# Minibinder design against an Actinomycetes thioredoxin

The target is thioredoxin from Actinomycetes.

Target sequence: MSNARDVTAETFDTEVLQSSKPVVVDFWADWCRPCLAFAPILDQLASDHSDKINLVKVDTEAEPQLAAKYGIMALPTLKVFVNGEVVNSLSGLRSKAALETELAGILS

Starting design: DNNGKPITEEEFLELMDKVAEEFEKEYGVSKDKIKELVKDAAMKWFKEYGSKPLPHKVVIEVLEEIMKVYLEDYRQ

Computed backbone of the complex, before any changes:
Amino acid sequence: MSNARDVTAETFDTEVLQSSKPVVVDFWADWCRPCLAFAPILDQLASDHSDKINLVKVDTEAEPQLAAKYGIMALPTLKVFVNGEVVNSLSGLRSKAALETELAGILS
Amino acid sequence: DNNGKPITEEEFLELMDKVAEEFEKEYGVSKDKIKELVKDAAMKWFKEYGSKPLPHKVVIEVLEEIMKVYLEDYRQ
Repeated sequence: MSNARDVTAETFDTEVLQSSKPVVVDFWADWCRPCLAFAPILDQLASDHSDKINLVKVDTEAEPQLAAKYGIMALPTLKVFVNGEVVNSLSGLRSKAALETELAGILS
Repeated sequence: DNNGKPITEEEFLELMDKVAEEFEKEYGVSKDKIKELVKDAAMKWFKEYGSKPLPHKVVIEVLEEIMKVYLEDYRQ
């Protein structure tokens, strides 16, 4: 049971753009094996940093126009939103420790 | 291949053991330790995706991705 909330084109504005906390958006797809492996890593990251970030996920097969809007060219891709703006974009599977380093600006 | 049936927990654990055995040779970390490191993530993944009729090849590949990531962290 993933802790990450599924977000659609209809809920993206409220859940991501209007969030008062930084939001890490996981763009993924069923056929993407690294995406499937990333889910438990991201859940642990969000759990450990729940006072700093929200984690949501976007199924790019269900939301192709949302993926196109944010220029998703490879999966998995994380887009980090702060105050409605993309402040970081990370492509590819990585460890929790690597994420903590790359996202230190919003986690500290 | 599992003939289109969802993988059982028992089958998943058997695949996890098989993949951990292969990674033991590559990383020099015992199979039992590898399984311990990845158990929570692997079981969380199984709970979310285990009801889908995924081929064993797909399950193996996902387990390989999980083990790679956790072993790179462990070897720090």

All structures and outcomes here are computational: predictions, not assays, decide how each edit fares.

## Binder helices 2 and 3

Step 1 is E48K+V62M, a variant predicted to bind more weakly than the starting design. The edits reverse a charge on helix 2 and lengthen a hydrophobic side chain on helix 3. Neither design docks convincingly, so there are no contacts to explain the difference. The start remains the working design.

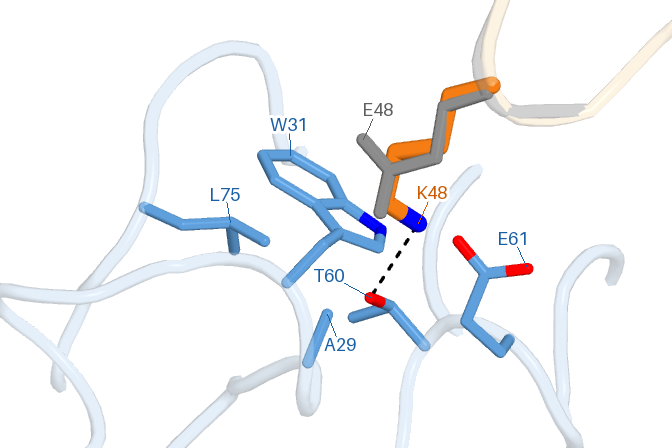
E48K, with the old binder laid onto the new pose: the old side chain is gray, the new one orange, and target residues including W31, T60 and E61 blue. Each close-up shows one of several predicted models, with close polar atoms joined by dashes; the text follows the consensus of the predictions, so the two can differ.

In step 2, as a result of E48I, predicted affinity increases. The binder now has a credible pose, with I48 resting against the target's S2, A39 and P40. Alanine and proline offer a nonpolar surface, which probably suits isoleucine better than charged glutamate. E48I enters the working design.

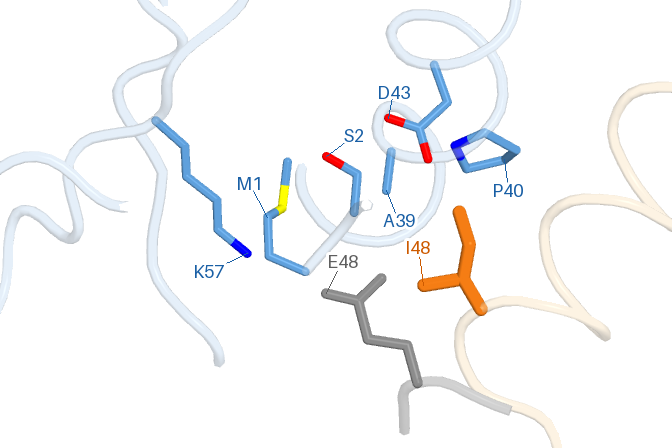
E48I beside the target's S2, A39 and P40.

Swapping in V69L+D73A at step 3 is expected to leave a weaker binder. On helix 3, V69 lies against the target's L93 and S95, while D73 hydrogen-bonds to S95. The variant has no reliable pose. Leucine may fit poorly, and alanine cannot make that side-chain bond, but the effects are not separable. Both edits are dropped.

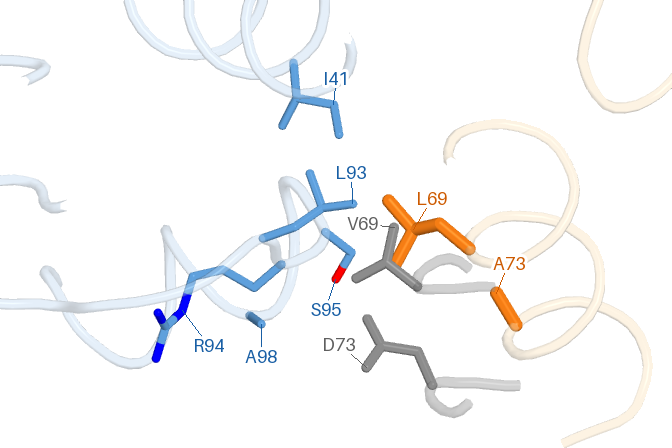
V69L+D73A near the target's L93, R94 and S95.

## Helix 2 opposite the target's P40

Step 4 tries A41F, which is predicted to bind on par with the working design. The binder's A41 only grazes the target's P40, whereas phenylalanine leans on both P40 and I41. The added contact brings no evident gain, and alanine stays.

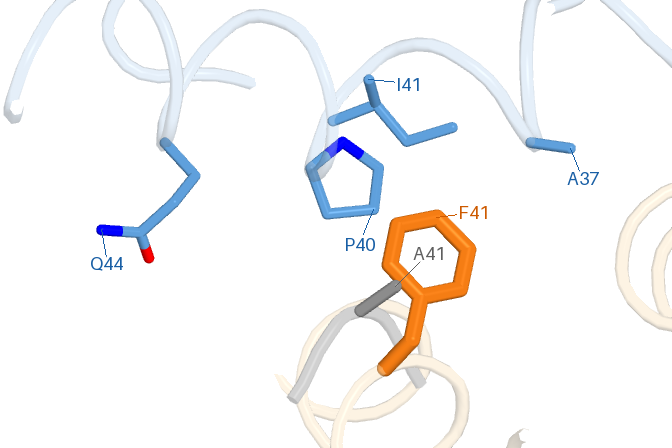
A41F with the target's A37, P40, I41 and Q44.

With K44N+I48M in step 5, computed affinity holds. The binder's K44 lies along the target's P40, D43 and Q44, and the shorter asparagine keeps only P40. Methionine retains the partners of I48 and also reaches the target's M1 and D43. A loss and a gain may cancel, or both edits may be neutral. Neither is adopted here.

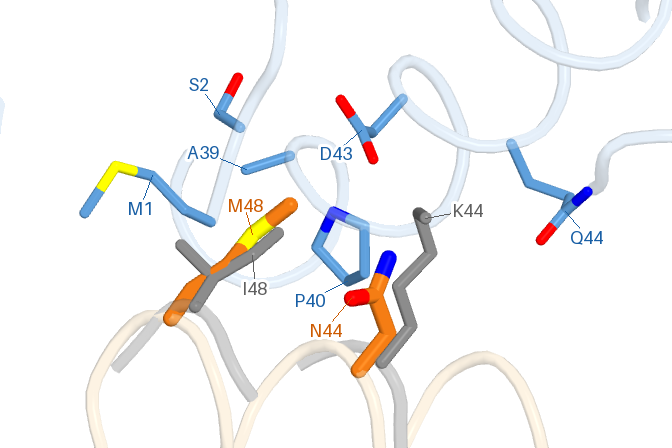
K44N+I48M among the target's M1, S2, A39, P40, D43 and Q44.

Swapping in A41N at step 6 makes a much stronger binder, according to the prediction. Asparagine turns alanine's glancing touch on the target's P40 into steady contact. A compact polar group may suit this spot, but phenylalanine also reached P40, so the contacts do not account for so large a gain. A41N is carried forward.

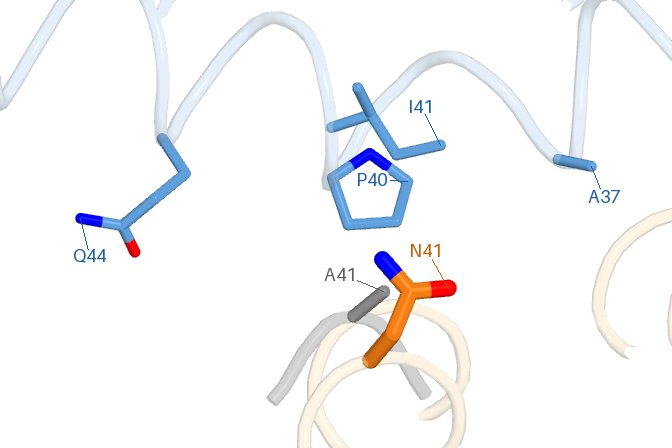
A41N next to the target's P40, I41 and Q44.

## The target's R33–I41 stretch and S95

Step 7 brings E65Q, and the variant is expected to bind more weakly than the working design. Glutamate and glutamine at this helix 3 position both sit against the target's R33 and P34. With shape and contacts so similar, the likely cause is the loss of negative charge near the arginine, although no salt bridge appears. E65 stays.

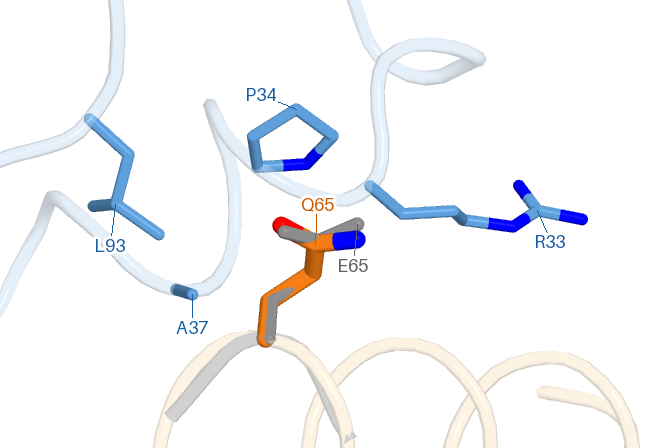
E65Q facing the target's R33 and P34.

As a result of N41E in step 8, modelled affinity decreases. Glutamate keeps asparagine's contact with the target's P40, adds one with I41, and hydrogen-bonds to the I41 backbone. The contacts alone would suggest a gain, so the cost may lie in holding a charge against nonpolar residues. The working design keeps N41.

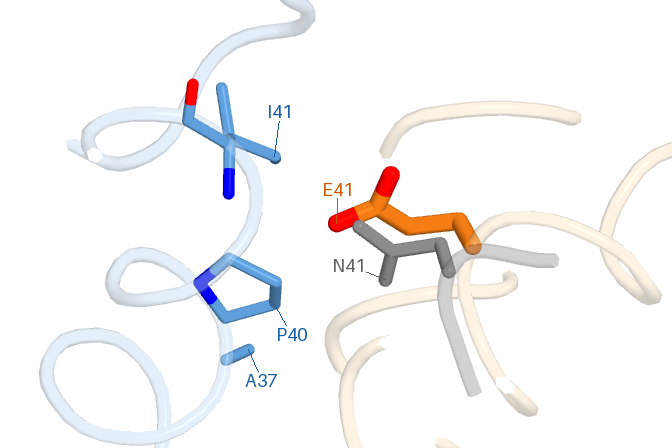
N41E with the target's A37, P40 and I41.

Swapping in L54F+D73E at step 9 should, by prediction, leave a stronger binder. L54, in the loop between helices 2 and 3, has no consistent partner, but phenylalanine reaches the target's L36, a natural match for an aromatic ring. E73 preserves the hydrogen bond from D73 to the target's S95. The new hydrophobic contact is a plausible contributor, though neither edit is tested alone. Both are kept.

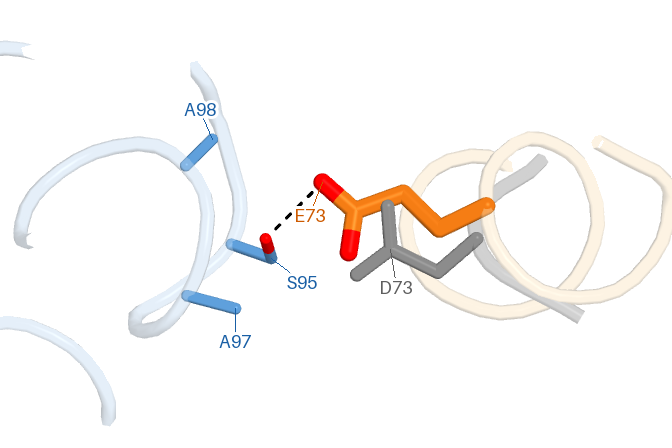
D73E near the target's S95, A97 and A98.

Step 10 repeats E65Q on the updated working design, and the variant is predicted to bind far more weakly. Once again, contact with the target's R33 and P34 survives. A penalty in both backgrounds strengthens the inference that the charge matters, and E65 remains.

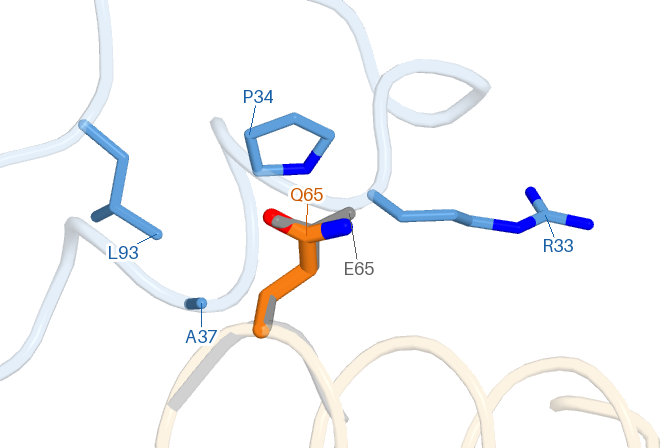
E65Q with the target's R33, P34, A37 and L93.

In step 11, as a result of V58R, predicted affinity falls sharply. V58 on helix 3 rests against the target's R33, and with arginine there the binder can no longer be placed with confidence. A long cation beside another arginine probably brings both crowding and repulsion. V58 is retained.

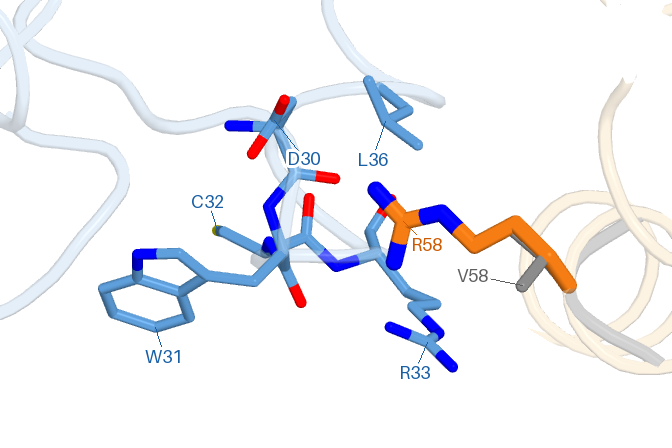
V58R, with the variant laid onto the earlier design's pose, near the target's W31, R33 and L36.

Swapping in N41F+V62W at step 12 is expected to leave a far weaker binder. Beforehand, N41 meets the target's P40 and V62 nestles against its R33, L36 and A37. Afterwards, the pose is uncertain. Tryptophan may be too large for valine's site, but the variant also gives up the asparagine favored in step 6, so either edit could be responsible. Both are discarded.

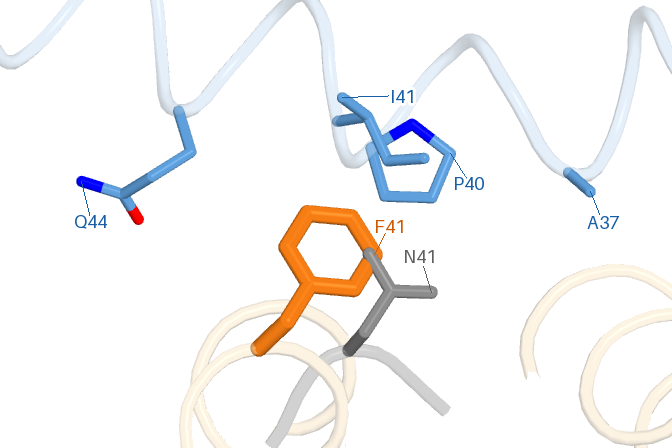
N41F beside the target's A37, P40, I41 and Q44.

Step 13 tests E65R, a variant predicted to bind much more weakly than the working design. Glutamine preserved this position's contacts with the target's R33 and P34, whereas arginine leaves no dependable pose. Both substitutions fit the idea that R33 favors an acidic neighbor. E65 is unchanged.

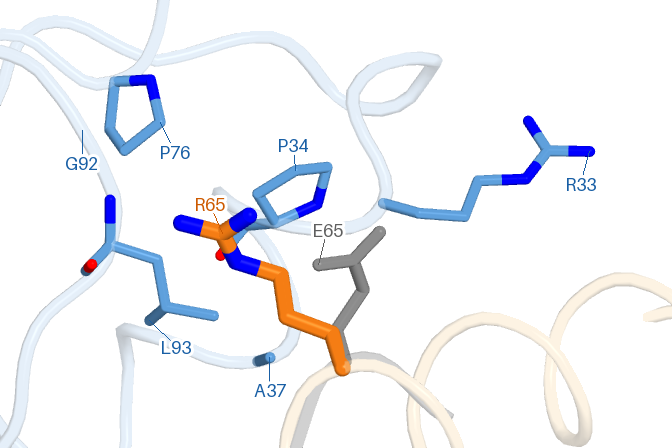
E65R, with the variant laid onto the earlier design's pose, by the target's R33, P34 and L93.

As a result of V69D+E73F in step 14, computed affinity drops steeply. V69 covers the target's L93 and S95, and E73 hydrogen-bonds to S95, but the variant fails to dock convincingly. Aspartate would put a charge against a leucine, and phenylalanine cannot supply the bond. As in step 3, the positions change together and their roles stay entangled. Neither edit is kept.

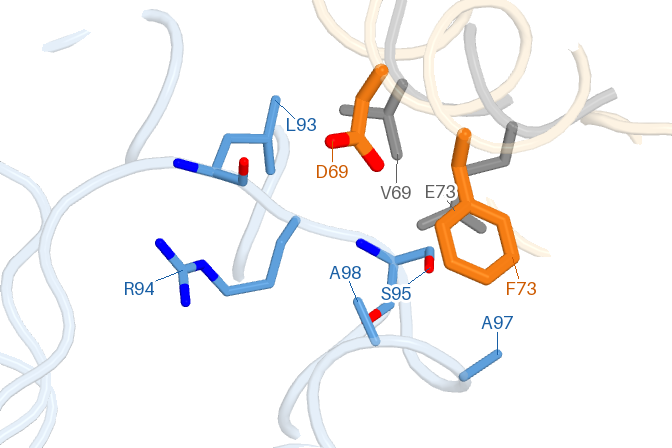
V69D+E73F near the target's L93, R94, S95 and A98.

## Binder positions 41 to 48 and the neighboring helix

Swapping in N41L+K44F at step 15 gives a much weaker binder in the prediction. Leucine touches the target's I41 as well as P40. The binder's K44, by now hydrogen-bonded to the target's Q44, becomes a ring lying across P40, D43 and Q44, and the pose shifts. The added hydrophobic bulk may push the helix out of its preferred position. The pair is dropped.

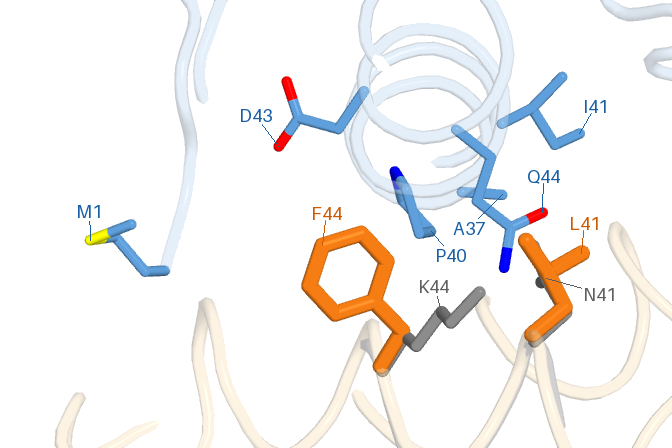
N41L+K44F against the target's P40, I41, D43 and Q44.

Step 16 combines K44N+I66L, and the variant is expected to bind more strongly than the working design. N44 gives up lysine's hydrogen bond and only brushes the target's P40 and Q44, while L66 meets the target's A37 just as isoleucine did.

Other contacts change too. The binder's Y70 now lies against the target's I41 and S95 and hydrogen-bonds to the K96 backbone, while N41 loses the target's P40 and V62 loses its R33. The gain may come from a small reseating that engages Y70, though it cannot be assigned to either edit. Both join the working design.

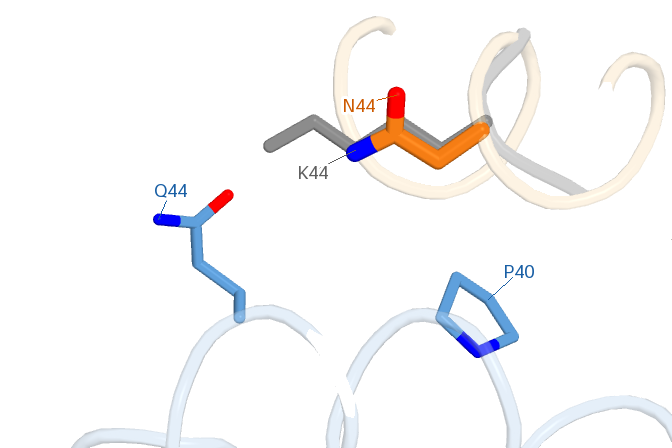
K44N opposite the target's P40 and Q44.

In step 17, as a result of I48V, predicted affinity decreases greatly. Isoleucine spans the target's S2, A39 and P40, but valine, one carbon smaller, touches only M1 and S2. The binder's Y70 also loses its bond to the target's K96 backbone. Position 48 apparently needs enough reach to cover A39 and P40, as both isoleucine and methionine have. I48 stays.

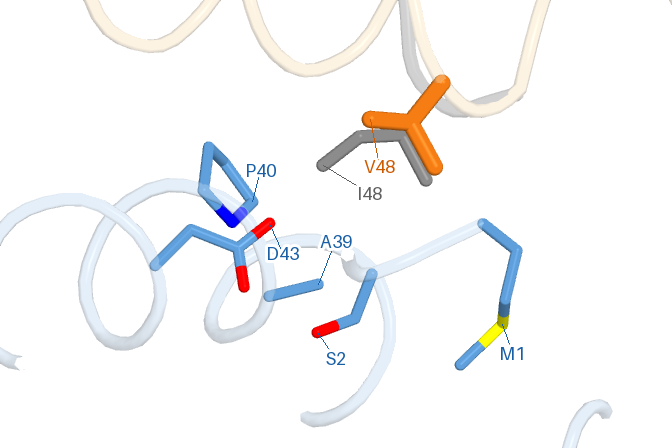
I48V with the target's M1, S2, A39 and P40.

## The resulting interface

The best design is the one from step 16, carrying A41N+K44N+E48I+L54F+I66L+D73E. It is predicted to bind far better than the start, with a confidently modelled interface.

Final design: DNNGKPITEEEFLELMDKVAEEFEKEYGVSKDKIKELVKDNAMNWFKIYGSKPFPHKVVIEVLEELMKVYLEEYRQ

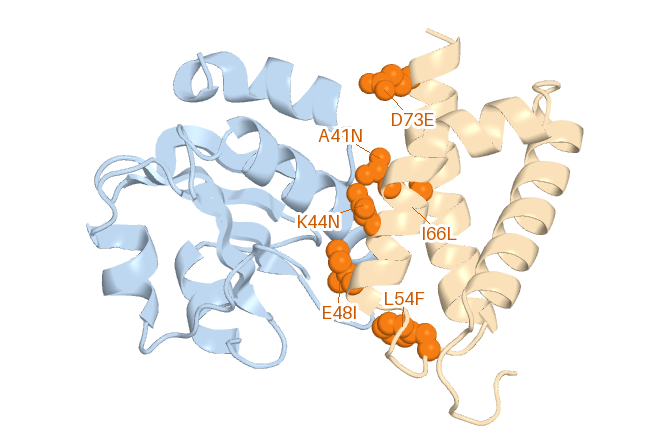
The whole final complex, with the target pale blue, the binder pale orange, and side chains that differ from the start as orange spheres.

## What the target wants from a binder

The predictions favor hydrophobic cover for the target's L36, A37, A39 and P40. Binder position 48 needs a nonpolar side chain with isoleucine's reach, and F54, V62 and L66 extend the cover. The binder's W45 and Y49, never edited, also sit here, with W45 hydrogen-bonded to the target's L36 backbone.

Around the target's R33, the predictions favor acidic and small nonpolar side chains. The binder's E61 forms a salt bridge with it, E65 outperforms glutamine and arginine, and V58 fits alongside.

At the target's L93–K96 stretch, the favored arrangement is valine at binder position 69, Y70 bonded to the K96 backbone, and an acid at 73 bonded to S95, although none is tested alone. Asparagine is the best residue tried at binder position 41, for reasons the contacts leave unclear.

The predictions argue against positive charge beside the target's R33, against shortening binder position 48, and against glutamate at 41. Paired edits also caution against extra bulk at 44, 62 and 69. Above all, added contacts do not by themselves mean better predicted binding to this target.